Side-chain changes in a minibinder against a DUF3168 domain-containing protein

The starting design was a helical minibinder of 88 residues that lay with its second and third helices against the strands and adjoining loops of a DUF3168 domain-containing protein from Oxalobacteraceae. Binding was never measured, and all structures and outcomes described here were computed.

Target sequence: MSDVKVIRYLLANNAPLTAVVAASKIMAGLVPEGTELPAIAINHISGWWYGEISEQSKTCRARVQITVMASSYPEQKQIMRLVRAAVPRTRGSIAGVTVDSILREPDGPDFRDDELGIFMQTQDFFVTFSE

Starting binder sequence: MDEKELEAYVEKYREKQNKFLKEHPDIDKNEKAMVRMALHTVEYYLQKIKDDEDKSPEEVEEKIEQAEEYFENMMEQAEEQVEERKKQ

In silico complex, binder last:
């Protein structure tokens, strides 16, 4: 879960974002029962390993989905803007993981659950890292 | 992948989601919303695969597997959270 750990670290340590979404509400997996919105979920989508023929060098490229969940459309959009600002193009040691790159994918779809009154949007990132 | 294949995949995932929601009528609203979003997101991923004209059959199959992995992971996570709650 190095990909999720890297993303959660960046979000949870961004002061502008955590002023609006408490760090305790930025979590891996689905947002659990009893969590008051707004909240952010982080999920691994897919990944593959490639490396040198040496068999000991491993690089992973993983697709990670961030889901913003909010009680209104304007709130959801505000938080997504903060999420995008919190995850810049970057590399280096992040949360103890050697990160080669983080790249933002095109915006994900909006989803509004009218029955439940929940406004969501996803944003995918590719995290390339070494283990 | 053509429109008929896309519809078949979406129907398969819709049936899985409907069965899950029927089996867990007391699911929390946050979890329910994310389960519903998962189907929408898979449909989005599959539509992108269908629209991609520059693809090998191998690349198409790989991307379809990734979409299925996403859906299964989301459903598995939801089930784990619901079942954990029942133990308490």
């Amino acid at each position: 879960m190095s990909d999720v750990k890297v993303i959660r670290y960046l979000l949870a340590n961004n002061a502008p974002l955590t002023a609006v979404v408490a760090a305790s509400k930025i979590m891996a997996g689905l947002v659990p029962e009893g969590t008051e919105l707004p909240a952010i979920a982080i999920n691994h989508i897919s990944g593959w390993w490639y490396g040198e023929i040496s068999e000991q060098s491993k690089t992973c490229r993983a697709r990670v989905q961030i889901t913003v969940m909010a009680s209104s459309y304007p709130e959801q959009k505000q938080i997504m803007r903060l999420v995008r600002a919190a995850v810049p193009r970057t590399r280096g040691s992040i949360a103890g993981v050697t990160v080669d790159s983080i790249l933002r994918e095109p915006d994900g779809p909006d989803f509004r659950d009218d029955e439940l009154g929940i406004f969501m949007q996803t944003q995918d990132f590719f995290v390339t890292f070494s283990e | 992948m053509d429109e008929k294949e896309l519809e078949a995949y979406v129907e398969k995932y819709r049936e899985k989601q409907n069965k899950f929601l029927k089996e867990h009528p007391d699911i929390d609203k946050n979890e329910k919303a994310m389960v519903r979003m998962a189907l929408h997101t898979v449909e989005y991923y599959l539509q992108k695969i269908k629209d991609d004209e520059d693809k090998s059959p191998e690349e198409v199959e790989e991307k379809i597997e990734q979409a299925e992995e996403y859906f299964e992971n989301m459903m598995e996570q939801a089930e784990e959270q619901v079942e954990e709650r029942k133990k308490q």

On the binder's second helix, A33, M34 and M37 covered a largely nonpolar target surface that included L30, M69, F111, I118 and M120, while R36 paired with target D113 and E115. The third helix set Y70 against target I45 and Q65, and M74 against target L30 and N43. Each variant was made from the best design up to that point, the current lead, and compared with it.

K29R, early in the second helix, left predicted binding about the same. The lysine had rested on target L116; arginine kept that contact, hydrogen-bonded to the L116 backbone and reached I118. These additions brought no evident benefit, and lysine stayed.

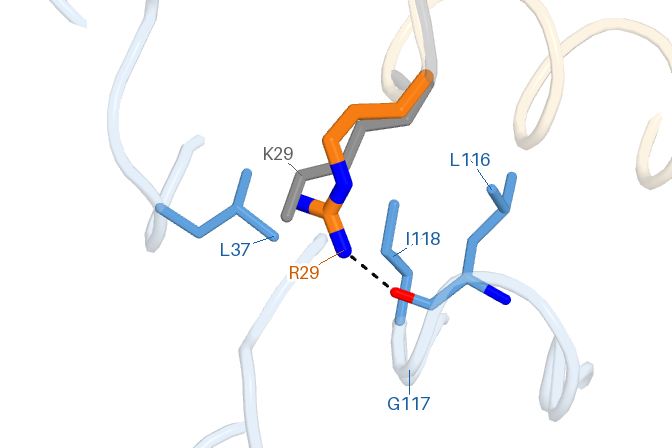
K29R beside target L116 and I118, with the old side chain in gray, the new one in orange and target residues in blue. These views use one predicted model apiece and draw its polar contacts as dashes; the text follows the consensus of the predictions, so the two can differ.

Y70R, in the third helix, was predicted to bind better and became the current lead. Like the tyrosine, arginine lay against target I45 and hydrogen-bonded to Q65, but it also formed a salt bridge with target D124, which lost its hydrogen bond to binder Y45. The new charge pair probably outweighed both that loss and the proximity of the target's positively charged R63.

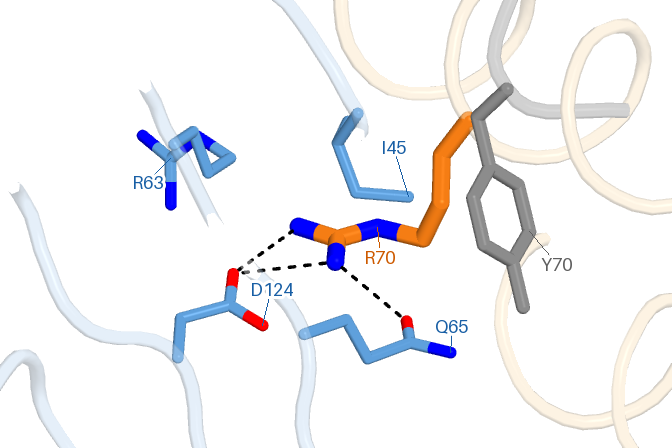
Y70R with target I45, R63, Q65 and D124.

With M37N, the modelled interface was essentially unchanged. Methionine had extended from the second helix to target P109, F111, M120 and Q121, whereas the shorter, polar asparagine met only F111 and M120. The contacts did not explain why the loss cost so little, and methionine was retained.

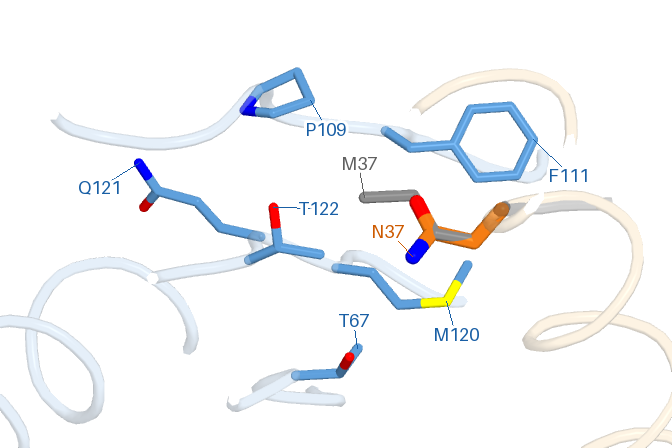
M37N with target P109, F111, M120 and Q121.

Q77T also made little difference to predicted binding and was not kept. Threonine gave up the glutamine's hydrogen bond to target N43 and settled against G29 and L30, so this third-helix position did not seem to depend on that bond.

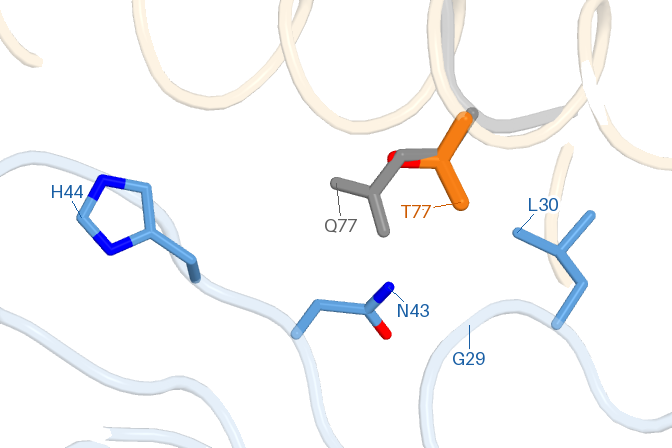
Q77T with target G29, L30 and N43.

The modelled interface deteriorated sharply with A33V. Alanine had fitted against target I118 and M120, while valine touched D113, L116 and M120. One helical turn away, binder N30 lost target V31, M69 and its hydrogen bond to the T35 backbone. Valine branches close to the main chain, and that bulk may have shifted this end of the helix. Alanine remained.

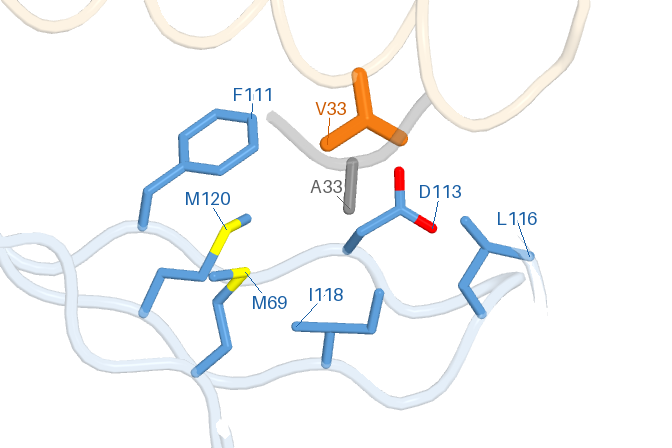
A33V with target D113, L116, I118 and M120.

M34F, at the next position, was predicted to bind about as well as the current lead and was set aside. The flexible methionine had reached target L30, V31, A41, T67 and M69; the rigid ring met only L30 and N43. Binder M74 moved from target N43 to Q65, suggesting that neighbouring side chains adjusted to the ring.

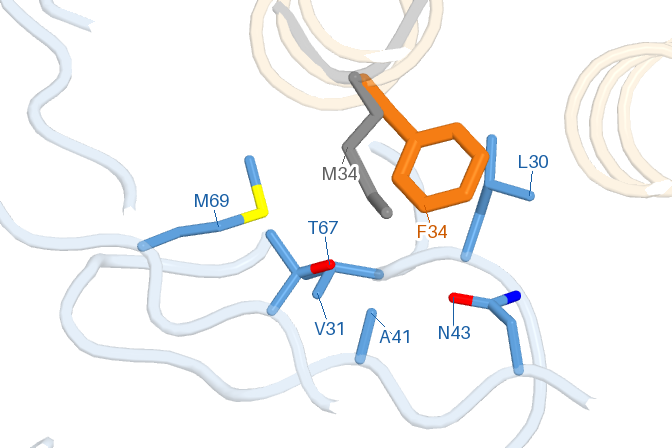
M34F with target L30, V31, A41, N43, T67 and M69.

The combination D28K/A33I/H40V/M74Y was predicted to bind far worse and was discarded. In the loop before the second helix, K28 scarcely reached target E33, which the aspartate had touched. Isoleucine at 33 exchanged target I118 for L116. Valine at 40 kept target F111 but lost the histidine's contact with P109 and hydrogen bond to the D110 backbone, and tyrosine at 74 left target N43 to hydrogen-bond with Q65. No single change could be blamed, although binder N30 lost the same contacts as with A33V, hinting at a similar problem with branching at 33.

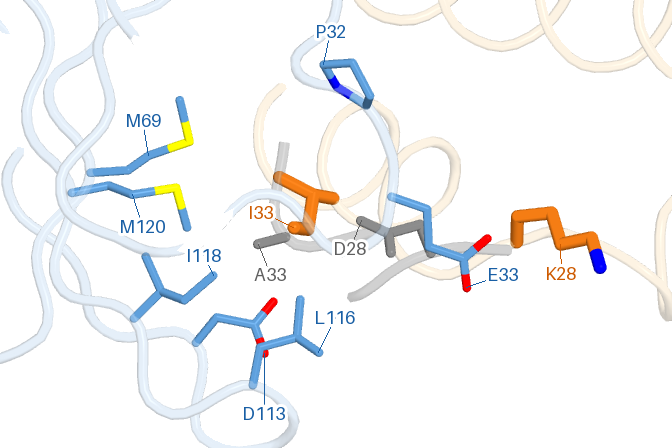
A33I and D28K with target E33, L116, I118 and M120.

For D28H, the modelled interface neither improved nor deteriorated appreciably. Histidine lay against target E33 as aspartate had. Removing a negative charge beside a glutamate might have been expected to help, but any repulsion between these loops appeared unimportant, and aspartate stayed.

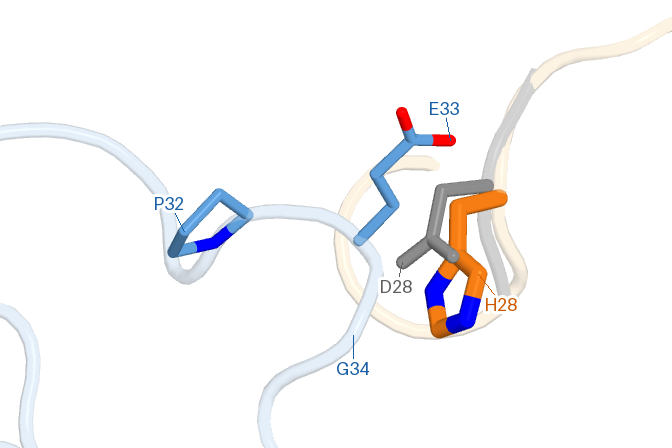
D28H with target P32, E33 and G34.

A78I improved the modelled interface and was carried forward with Y70R. Both alanine and isoleucine touched target L30 from the third helix, but the larger hydrocarbon side chain presumably covered the leucine more fully. Binder D28 and Q81 also gained hydrogen bonds to the target backbone at G34 and V31, respectively, while binder M34 lost target A41.

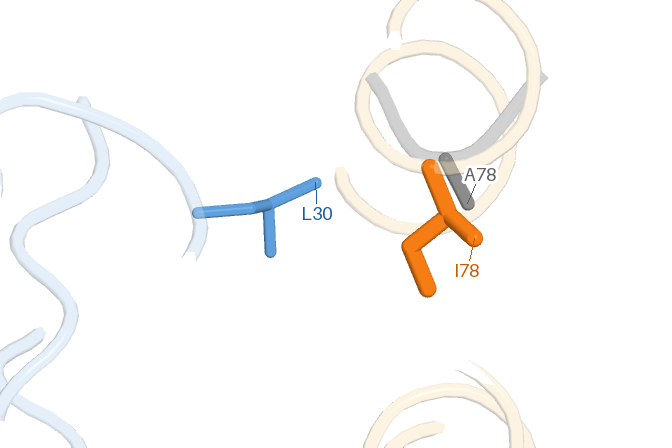
A78I with target L30.

M34F, made again in this new background, was predicted to bind worse and was not adopted. The ring kept the methionine's contacts with target L30, T67 and M69 and added A41 and M120. However, binder D28 lost its hydrogen bond to target G34, and binder K29 moved from the target's L116 backbone and I118 toward E33. Accommodating the ring may have cost more at the start of the helix than it gained locally.

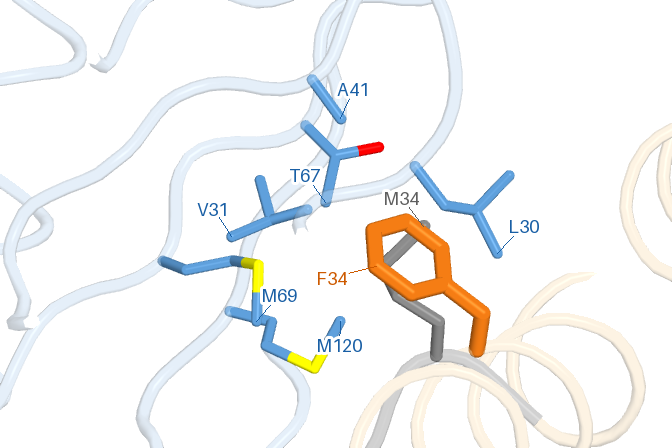
M34F with target L30, A41, T67, M69 and M120.

M74N caused a large deterioration in the modelled interface, so methionine stayed. It had lain across target N43 and I45, and asparagine replaced both contacts with a hydrogen bond to Q65. Binder Q81 also lost its bond to the target V31 backbone. A short amide was apparently a poor substitute for a long nonpolar side chain here.

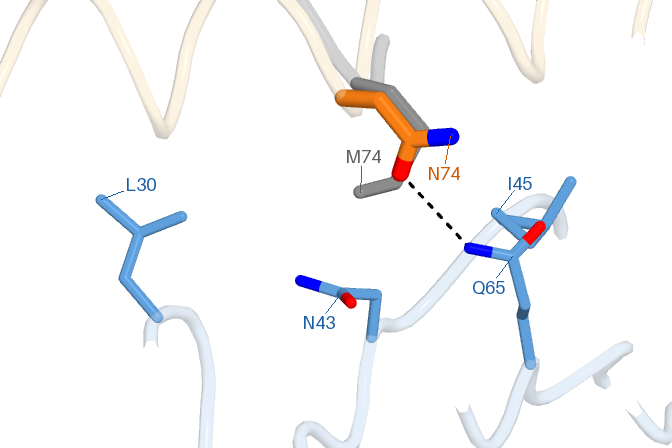
M74N with target N43, I45 and Q65.

A33L was predicted to bind much worse than the current lead and was dropped. Leucine kept the alanine's contacts with target I118 and M120 and added F111 and D113, but binder K29 came away from target L116 and binder D28 lost its bond to target G34. As with valine, extra bulk seemed to disturb the seating of the surrounding residues.

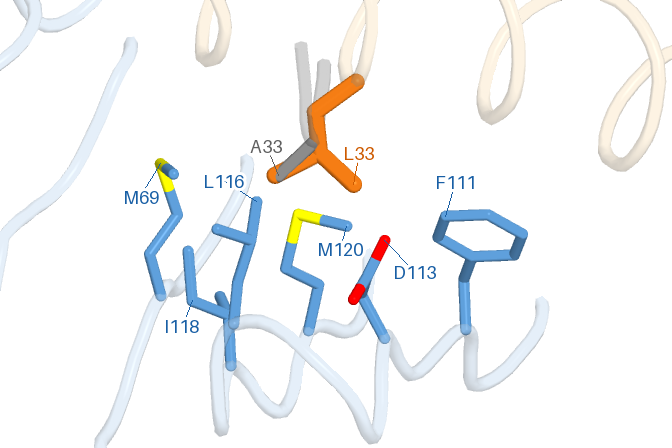
A33L with target F111, D113, I118 and M120.

N30Y/A33L/M34F/N73G was predicted to bind better and became the current lead. Tyrosine at 30 preserved the asparagine's contact with target M69 and hydrogen bond to the T35 backbone, and spread over V31, P32, E33 and I118 as well. Binder L33 and F34 met the same target residues as when each had been introduced alone into the preceding lead, and position 73 remained only marginally in touch with target H44 and I45.

Two individually unfavourable changes were thus part of a favourable set. The tyrosine may have supplied packing that suited the arrangement imposed by the larger residues at 33 and 34. Neither N30Y nor N73G was tested alone, however, so the gain could be assigned only to the group.

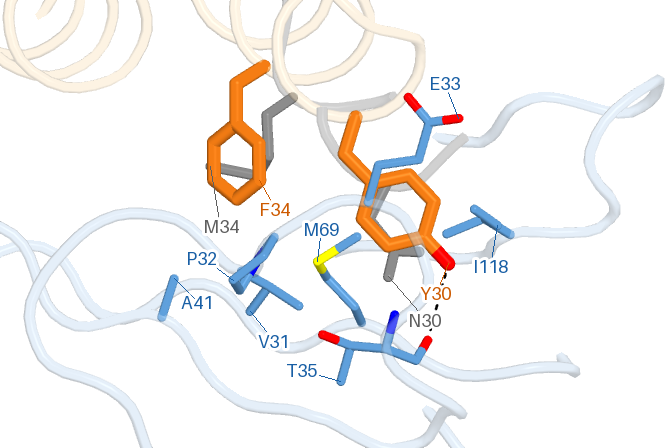
N30Y and M34F with target V31, P32, E33, T35, A41, M69 and I118.

T41M left the modelled interface about as good as before and was not retained. Threonine had touched target P109 from the second helix, and methionine extended to Q65 and T122 as well. There was evidently room for a longer side chain, but little reward for supplying one.

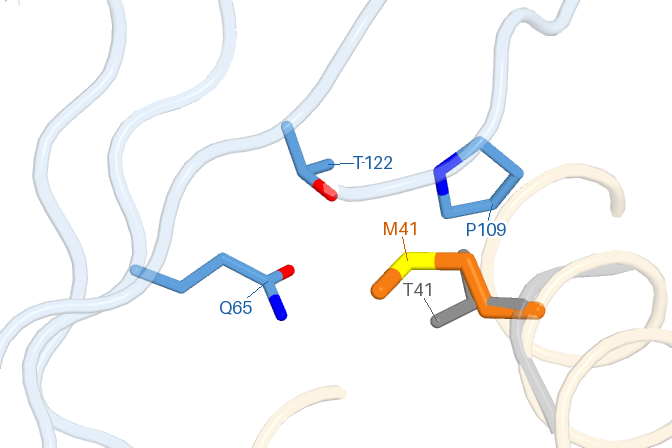
T41M with target Q65, P109 and T122.

Predicted binding held steady with Q77V. Valine kept the contact with target N43 and added L30, while losing the glutamine's hydrogen bond to the H44 backbone. As with threonine, packing seemed able to stand in for a polar contact, and glutamine was left in place.

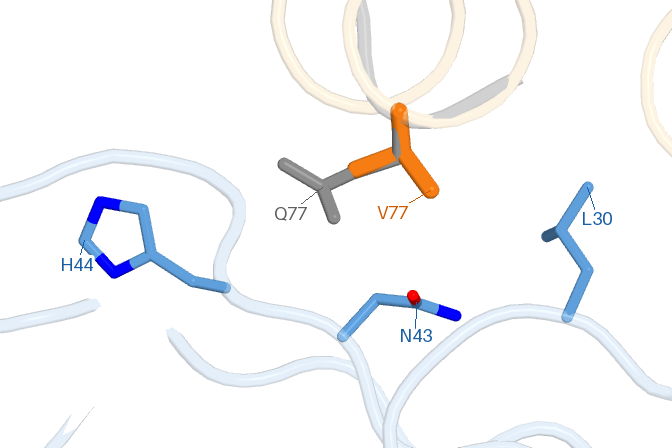
Q77V with target L30, N43 and H44.

The modelled interface deteriorated with M74R, which was rejected. Arginine lay against target N43 and I45 as methionine had, and added hydrogen bonds to N43, Q65 and T67. Those partners are all neutral, and probably did not repay the cost of drawing a charged group out of water. Together with M74N, this suggested that the site favoured nonpolar packing despite its polar surroundings.

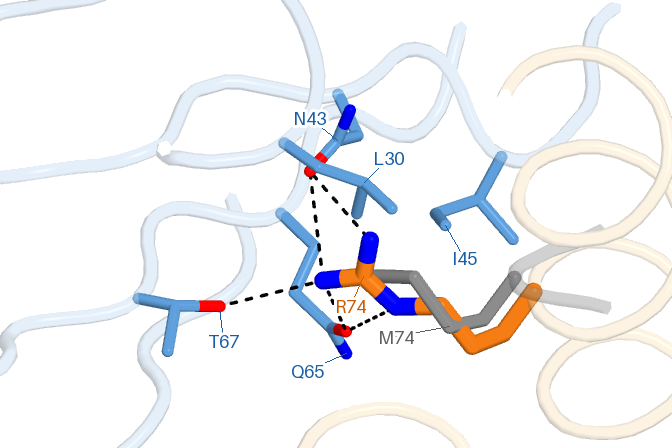
M74R with target N43, I45, Q65 and T67.

D2N, near the binder's amino terminus, had no appreciable effect on predicted binding and was not kept. Neither the aspartate nor its neutral replacement made a lasting contact with the target.

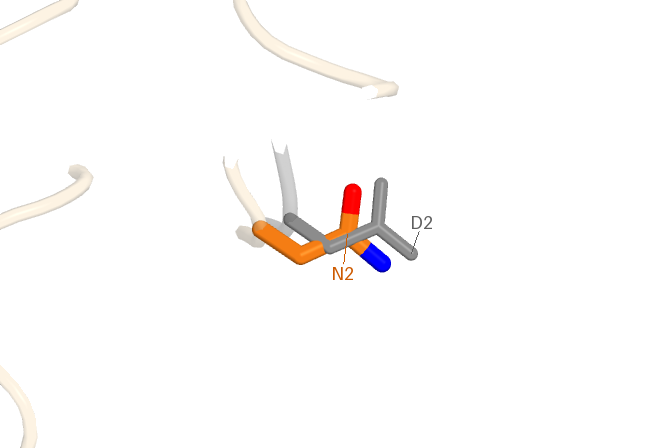
D2N, with no target residue near enough to be drawn.

The K12E variant was predicted to bind much like the current lead, and lysine stayed. This first-helix position had no persistent target contact with either residue, which probably explained why reversing its charge mattered so little.

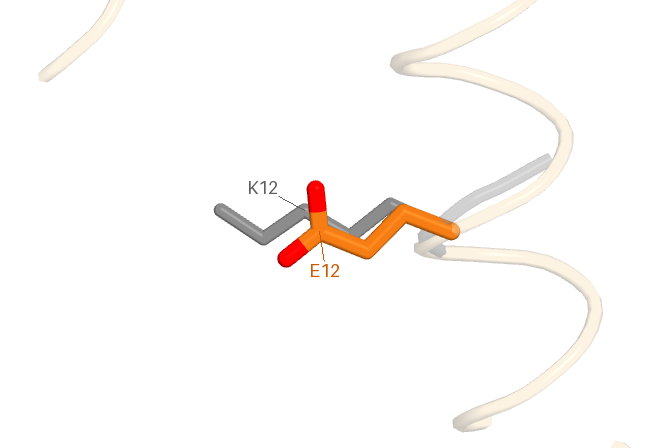
K12E, with no target residue within drawing range.

With Y44R, the modelled interface was comparable to that of the current lead, and tyrosine was retained. Both side chains rested on target P109 from the second helix, the arginine presumably using its aliphatic stem in place of the ring. Binder M74 shifted from target N43 to Q65 without evident consequence.

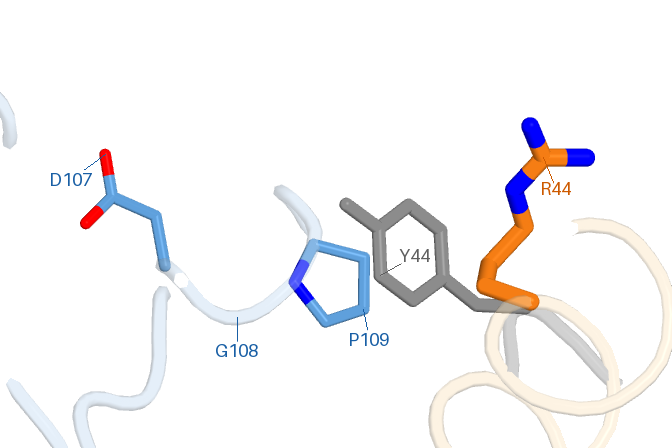
Y44R with target D107, G108 and P109.

The best design overall therefore carried N30Y/A33L/M34F/Y70R/N73G/A78I. It was predicted to bind far better than the starting design, and its interface was modelled with confidence.

Final binder sequence: MDEKELEAYVEKYREKQNKFLKEHPDIDKYEKLFVRMALHTVEYYLQKIKDDEDKSPEEVEEKIEQAEERFEGMMEQIEEQVEERKKQ

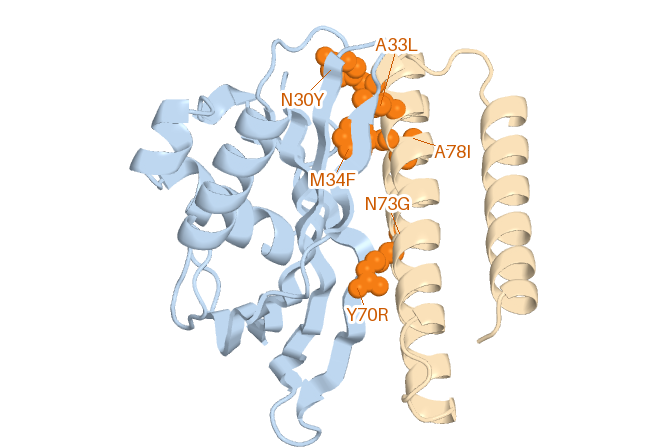
The final complex, with the target in pale blue, the binder in pale orange and side chains that differ from the start as orange spheres.

For this target, the predictions favoured broad nonpolar coverage with charge placed opposite charged partners. On the binder's second helix, aromatic Y30 and F34 together with L33 covered the target surface from the L30–T35 loop across M69 to F111, I118 and M120, supported by M37, H40 and the salt bridge from R36 to target D113. On the third helix, the predictions favoured methionine at 74 over target N43 and I45, isoleucine at 78 against target L30, and arginine at 70, which in the final model paired with target E105 and D124 while binder E69 paired with target R63.

Binder positions 28, 29, 37, 41, 44 and 77 tolerated the single changes tried, without predicted gain. The predictions argued against polar or charged replacements at 74, even ones that added hydrogen bonds, and against enlarging 33 or 34 in isolation. Larger residues at those two positions were favoured only together, in the set that also placed tyrosine at 30 and glycine at 73.